Substitutions in a minibinder against pyridoxal kinase

The target is pyridoxal kinase from Abiotrophia, or possibly one domain of it. The site is mostly helical, bordered by strand and loop residues, and mixes hydrophobic side chains with charged ones. All structures and outcomes here are computed predictions, and none comes from an assay.

Target sequence: MASILVVNDIPGTGQVAGLTNLAVLNAAGYEVTLLPTVYLTHHTGRWPVYRESLDAAFSASLMAWRQVKFQAIVTGYFGNASQIHQFVNWYKHYQSDTFLVVDPIMGDCGQLYTGLDHDYVTAMQELVALADYALPNLTEAYLLAGLDAELVKTQEDKQALETLANLESAHNSWVITGIEADDQIGVAFGSNQEAWTQRQDCHLFGTGDFFTSCFLACQVSGLSLEATCQWCVDLVGRAVENQELNQAIARQELYYQPYLPFISKTLRKEDSL

Starting binder, 67 residues: GKKKMRKMKPLAKELNDLSPEFWKVMFAAKGSVDEPALFDKYVAKHKAVIKKMNDLDAAYVANGGKD

The binder meets the site with two helices. Each mutant is made from, and compared with, the best design so far, called the incumbent. All substitutions are in the binder.

What does Asp57Ala do? It comes out behind the starting design in the prediction. Binder Asp57, in the second helix, rests against target Ser224 and near the like charge of target Glu226. Removing that repulsion might seem helpful, yet the mutant cannot be placed reliably on the target, and the contacts do not explain why.

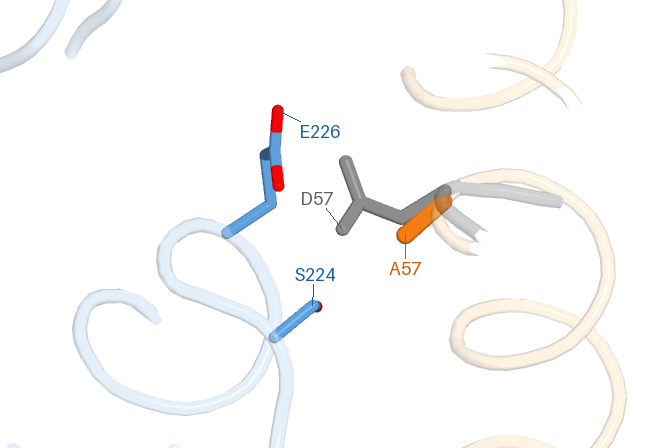
Asp57Ala overlaid on the incumbent's pose near target Ser224 and Glu226, with the old side chain gray, the new one orange and target residues blue. Throughout, dashed lines are the polar contacts of just the one model drawn; a bond that most other predictions lack is treated as absent in the text.

How do Asn16Glu, Ser19Met and Asp57Asn fare together? They underperform in silico. Binder Asn16 and Ser19, in the first helix, both lie against target Asp234, while the mutant's placement is uncertain. Glutamate may be repelled by that aspartate, but its effect cannot be separated from the others.

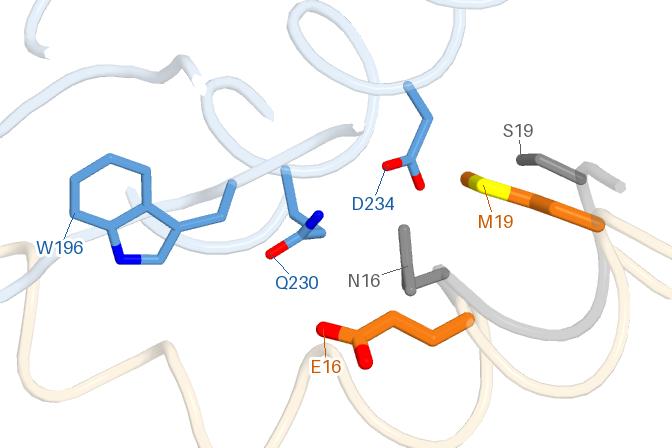
Ser19Met and Asn16Glu overlaid on the incumbent's pose, with target Trp196, Gln230 and Asp234.

What about Asn16His? It is expected to enhance affinity greatly, and this mutant becomes the incumbent. Where asparagine touches only target Asp234, histidine hydrogen-bonds to it and also reaches target Thr197 and Gln230. A ring that offers both packing surface and a hydrogen-bond donor probably suits this polar patch. The gain comes despite binder Phe27 leaving target Asn242 and binder Lys47 losing its hydrogen bond to the backbone of target Lys265.

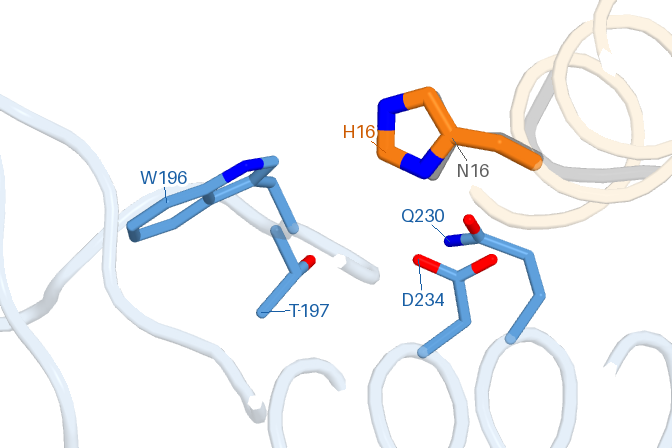
Asn16His with target Trp196, Thr197, Gln230 and Asp234.

What follows from Met5Ser, Ser19Tyr and Val43Thr? The mutant falls far behind in the prediction. Serine gives up methionine's contact with target Gln193, while threonine keeps valine's partners, target Phe262 and Lys265. Tyrosine extends beyond target Asp234 to Leu235 and Phe262, but binder His16 loses target Thr197. The bulky ring may disturb its neighbor, though no single substitution can be blamed.

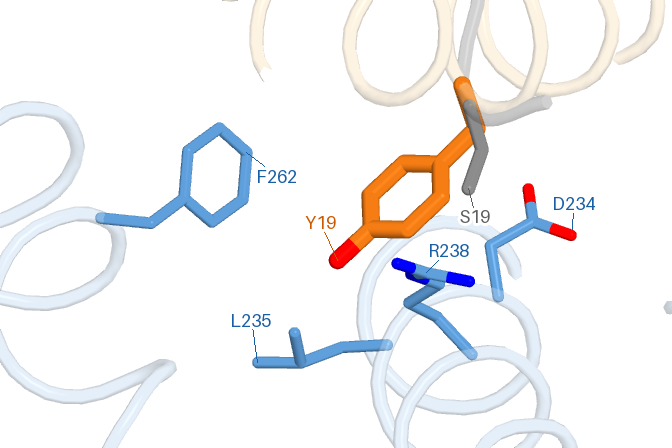
Ser19Tyr with target Asp234, Leu235, Arg238 and Phe262.

How does a mutant with Lys30Ala, His46Phe and Asp57Tyr compare? It is computed to be strongly unfavorable. In the incumbent, the loop residue Lys30 has no lasting target contact, His46 meets target Phe262, and Asp57 meets target Ser224. No dependable arrangement emerges for the mutant, so the cause stays open.

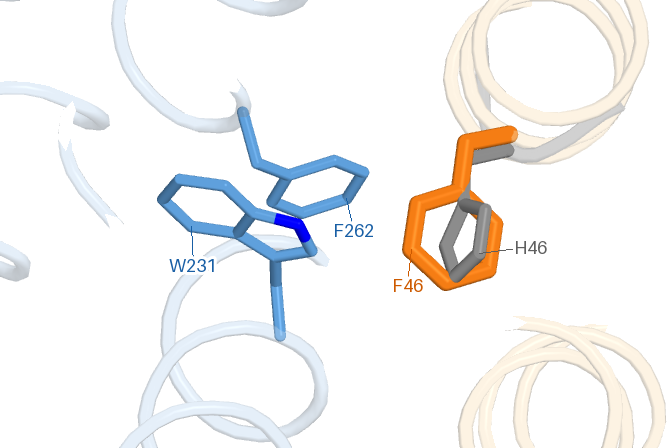
His46Phe with target Trp231 and Phe262.

What is the effect of Trp23Asp? It is expected to reduce affinity. This first-helix tryptophan spans target Arg238, Tyr259 and Phe262, whereas aspartate only grazes the first two and forms no salt bridge. Binder Phe22 picks up target Tyr259 and binder Tyr42 picks up target Phe262, apparently without making up for the broad indole surface.

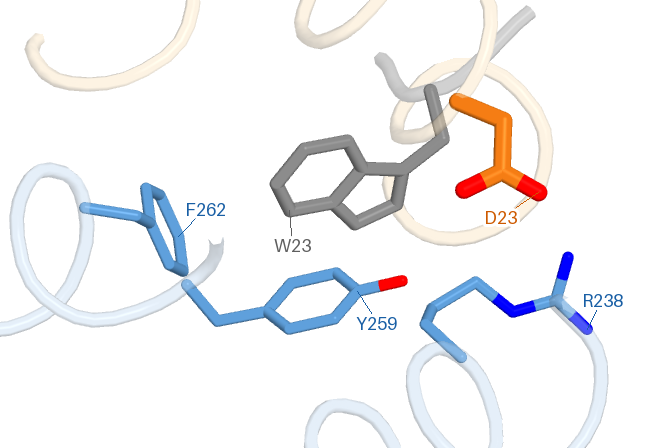
Trp23Asp with target Arg238, Tyr259 and Phe262.

Where does Lys47Asn leave the design? It comes out far behind in the prediction. Lysine reaches from the second helix to target Thr266, which the shorter asparagine hardly meets. Binder Phe27 gains target Tyr259, but binder Leu15 and Val43 lose target Trp231 and Phe262, respectively. Lysine's length may help seat both helices.

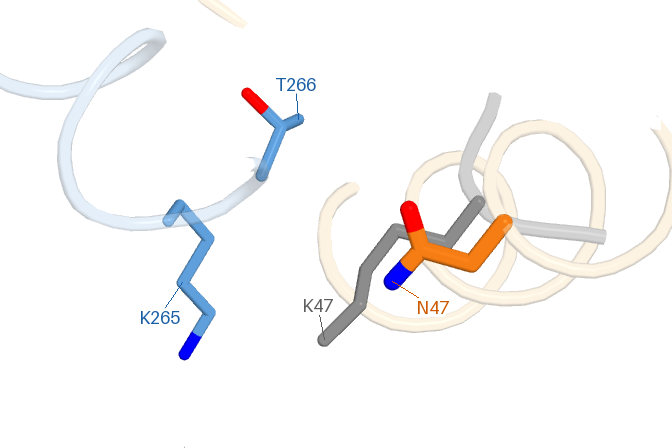
Lys47Asn with target Lys265 and Thr266.

What happens with Leu15Val? It underperforms badly in silico. Leucine, in the first helix, lies against target Gln230 and Trp231, and valine keeps only the glutamine. Binder Ala12 and His46 take up contact with target Gln230 and Trp231, respectively, while binder His16 loses Gln230 and binder Ser19 loses target Asp234. Valine seems too short to fill the space without a rearrangement.

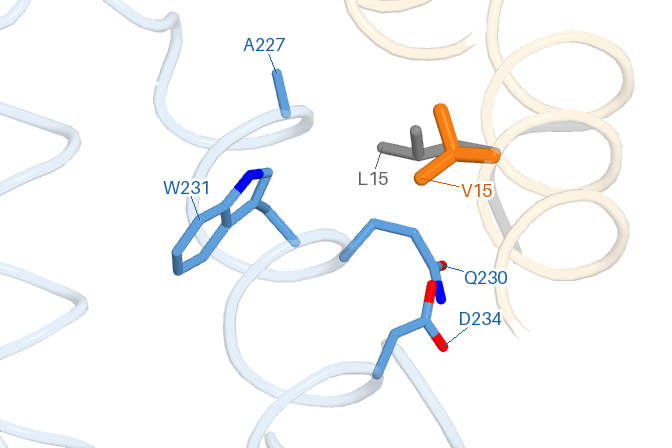
Leu15Val with target Ala227, Gln230, Trp231 and Asp234.

And His16Tyr with Phe27Asn and Asn54Gln? The combination is expected to reduce affinity sharply, and its position on the target is unresolved. Binder Phe27 has no steady partner to lose, but binder His16 hydrogen-bonds to target Asp234, and binder Asn54 touches target Leu223 and hydrogen-bonds to both backbone and side chain of target Ser224. Longer replacements could spoil either geometry.

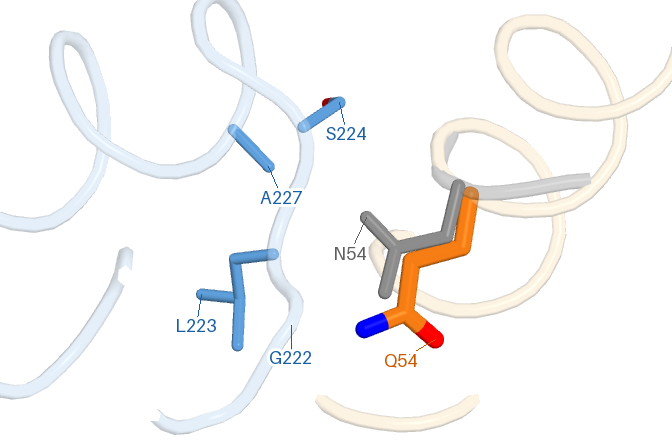
Asn54Gln overlaid on the incumbent's pose, with target Gly222, Leu223, Ser224 and Ala227.

How does His46Trp perform? It is computed to be unfavorable. Either ring sits against target Phe262 from the second helix, and in the mutant binder Asn54 adds a hydrogen bond to the backbone of target Gly222. The larger ring finds no new partner, but the contacts do not account for the decline.

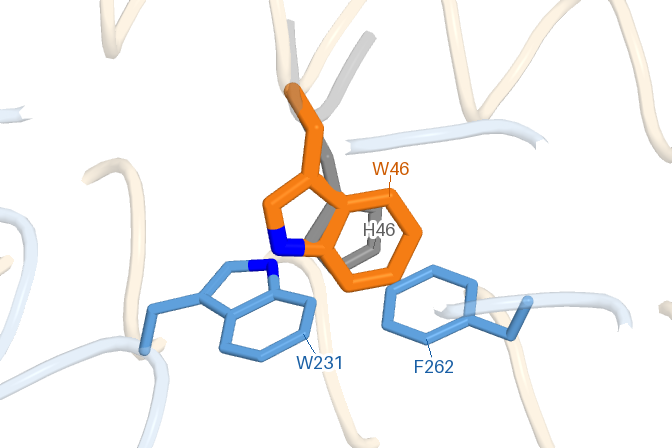
His46Trp with target Trp231 and Phe262.

What does Leu15Trp bring? It lands far behind in the prediction. Leucine's fit against target Gln230 and Trp231 gives way to a complex that cannot be modelled with confidence. Together with the valine result, this suggests a space suited to leucine's particular size and shape.

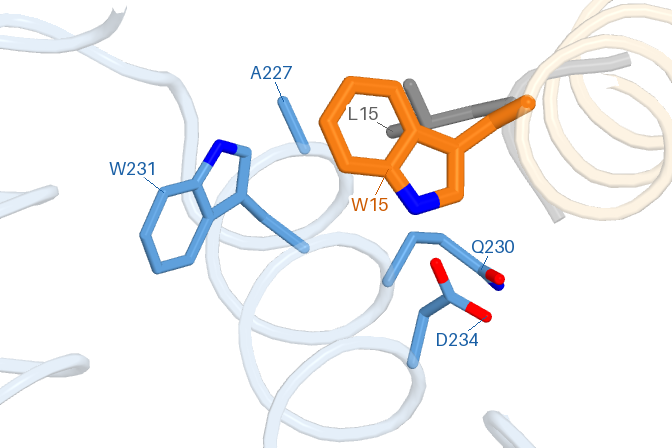
Leu15Trp with target Ala227, Gln230, Trp231 and Asp234.

What comes of Ser19Phe, Phe27Asp and Ile50Phe? They are computed to be highly unfavorable. The binder shifts on the target, and none of the new side chains holds a steady contact. Previously, binder Ser19 met target Asp234 and binder Ile50 met target Leu223. The salt bridge from binder Lys4 to target Glu226 also disappears. Crowding by either new ring is a plausible cause.

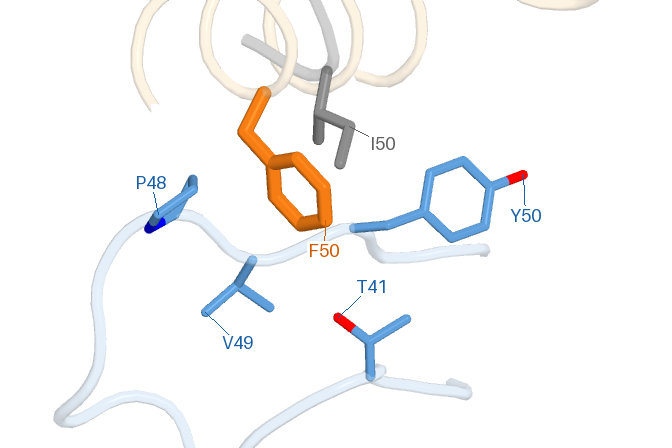
Ile50Phe with the incumbent overlaid on the mutant's pose, near target Thr41, Pro48, Val49 and Tyr50.

How do Leu15Phe, Phe22Arg and Phe27Asn compare with the incumbent? They underperform by a wide margin in silico, leaving no trustworthy pose. Both binder Leu15's contact with target Trp231 and binder Phe22's contact with target Phe262 are at stake. Added bulk at the first or charge at the second could be responsible.

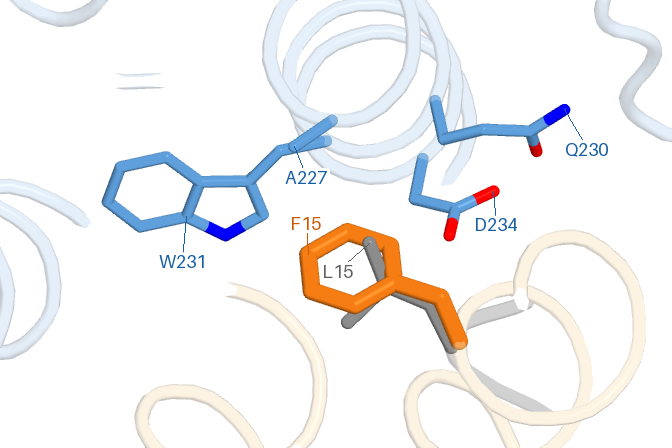
Leu15Phe with target Ala227, Gln230, Trp231 and Asp234.

What about Phe22Asp alone? It is expected to reduce affinity greatly. The first-helix phenylalanine leans on target Phe262, and with aspartate the binder has no reliable placement. A small carboxylate is costly to strip of water and is probably a poor partner for that nonpolar ring.

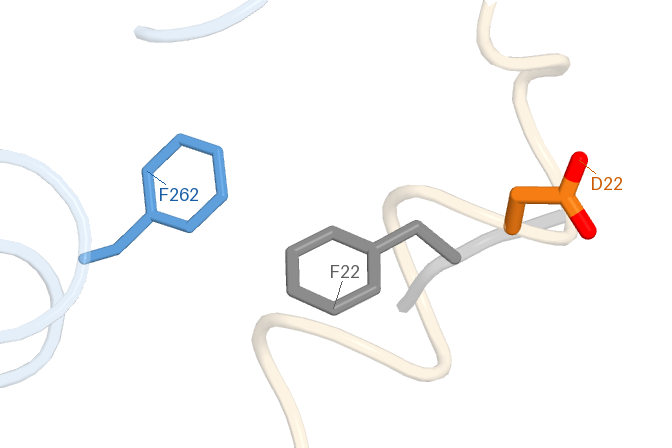
Phe22Asp with target Phe262.

How does Ile50Arg turn out? It is computed to be very unfavorable. Isoleucine, in the second helix, makes a hydrophobic contact with target Leu223. The mutant's pose is too uncertain to assign contacts, but a long, charged side chain likely fits this nonpolar spot poorly.

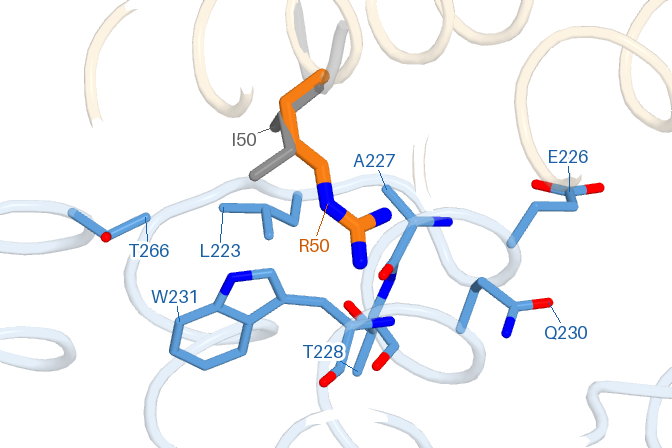
Ile50Arg overlaid on the incumbent's pose, with target residues including Leu223, Ala227 and Trp231.

What results from Ala12Thr, Phe22Leu and Phe27Lys? The mutant comes out behind in the prediction. Threonine settles against target Gln230, which alanine only brushes, leucine keeps target Phe262, and lysine finds no steady partner. Binder Ser19 gains a hydrogen bond to target Asp234, binder Trp23 trades target Tyr259 for Leu235, and binder Phe39 loses target Pro261. These mixed changes point to no single cause.

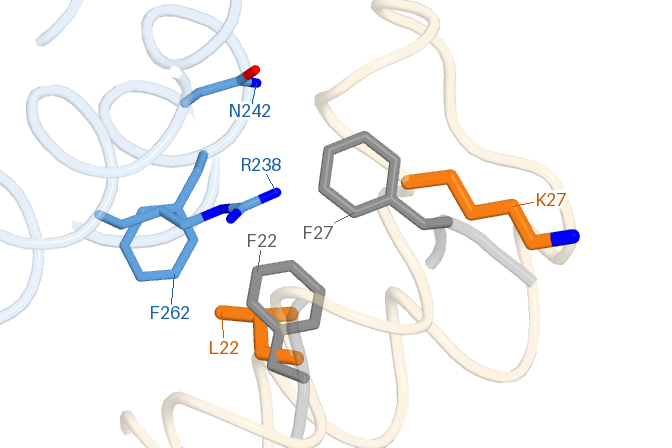
Phe22Leu and Phe27Lys with target Arg238, Asn242 and Phe262.

What do Phe27Asp, Pro36Asp and Asp57Ala do together? They come out ahead in the prediction, and all are carried into the new incumbent. Binder Asp27 forms a salt bridge with target Arg238, where phenylalanine had no steady contact. Binder position 36 has no lasting partner before or after. Binder Ala57 only skims target Ser224 and Glu226, removing the like-charge pairing. Better charge matching may explain the gain, but no substitution earns sole credit: Asp57Ala alone underperforms in the starting design, and Phe27Asp also appears in a losing combination.

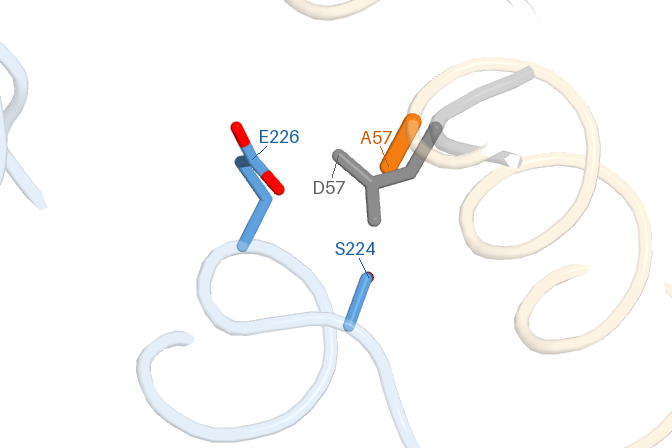
Asp57Ala with target Ser224 and Glu226.

How does Ile50Asn fare? It underperforms heavily in silico. The incumbent's isoleucine touches target Leu223 and Ala227, while asparagine keeps only the leucine. Alongside the arginine mutant and the phenylalanine combination, this suggests a need for a compact hydrophobic side chain.

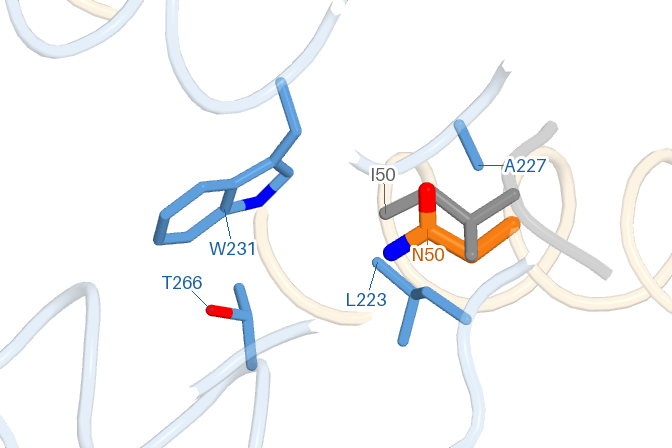
Ile50Asn with target Leu223, Ala227, Trp231 and Thr266.

The best design overall carries Asn16His, Phe27Asp, Pro36Asp and Asp57Ala. It comes out far ahead of the start in the prediction, with a confidently modelled interface.

Its sequence: GKKKMRKMKPLAKELHDLSPEFWKVMDAAKGSVDEDALFDKYVAKHKAVIKKMNDLAAAYVANGGKD

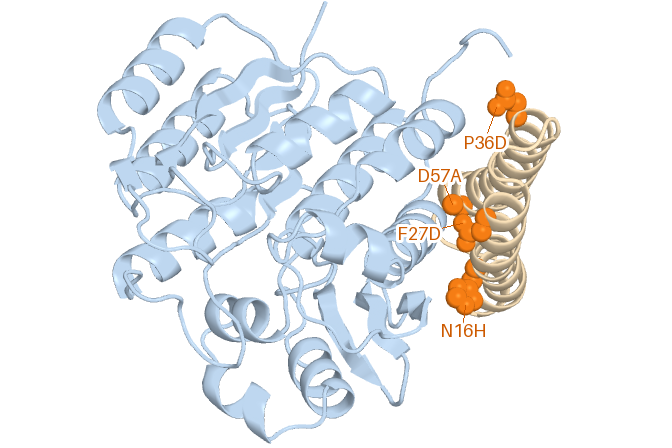
The whole final complex, with the target pale blue, the binder pale orange and side chains that differ from the start as orange spheres.

What does this target want from a binder? The predictions favor a closely fitted hydrophobic center: binder Leu15 against target Trp231, binder Ile50 against target Leu223 and Ala227, and the aromatic binder residues Phe22 and Trp23 around target Phe262. Binder Phe39, Val43 and His46 also surround that ring, and the long chain of binder Lys47 is preferred to asparagine beside target Thr266.

Around this center, they favor matched polar partners, most clearly histidine at binder position 16, hydrogen-bonded to target Asp234. Binder Asp27 with target Arg238, binder Asn54 with target Ser224, and binder Lys4 with target Glu226 fit the same pattern, though none is tested alone. The predictions weigh against shrinking or enlarging binder Leu15, placing acids at binder positions 22 and 23, enlarging binder His46 to tryptophan, and putting a polar or charged side chain at binder position 50.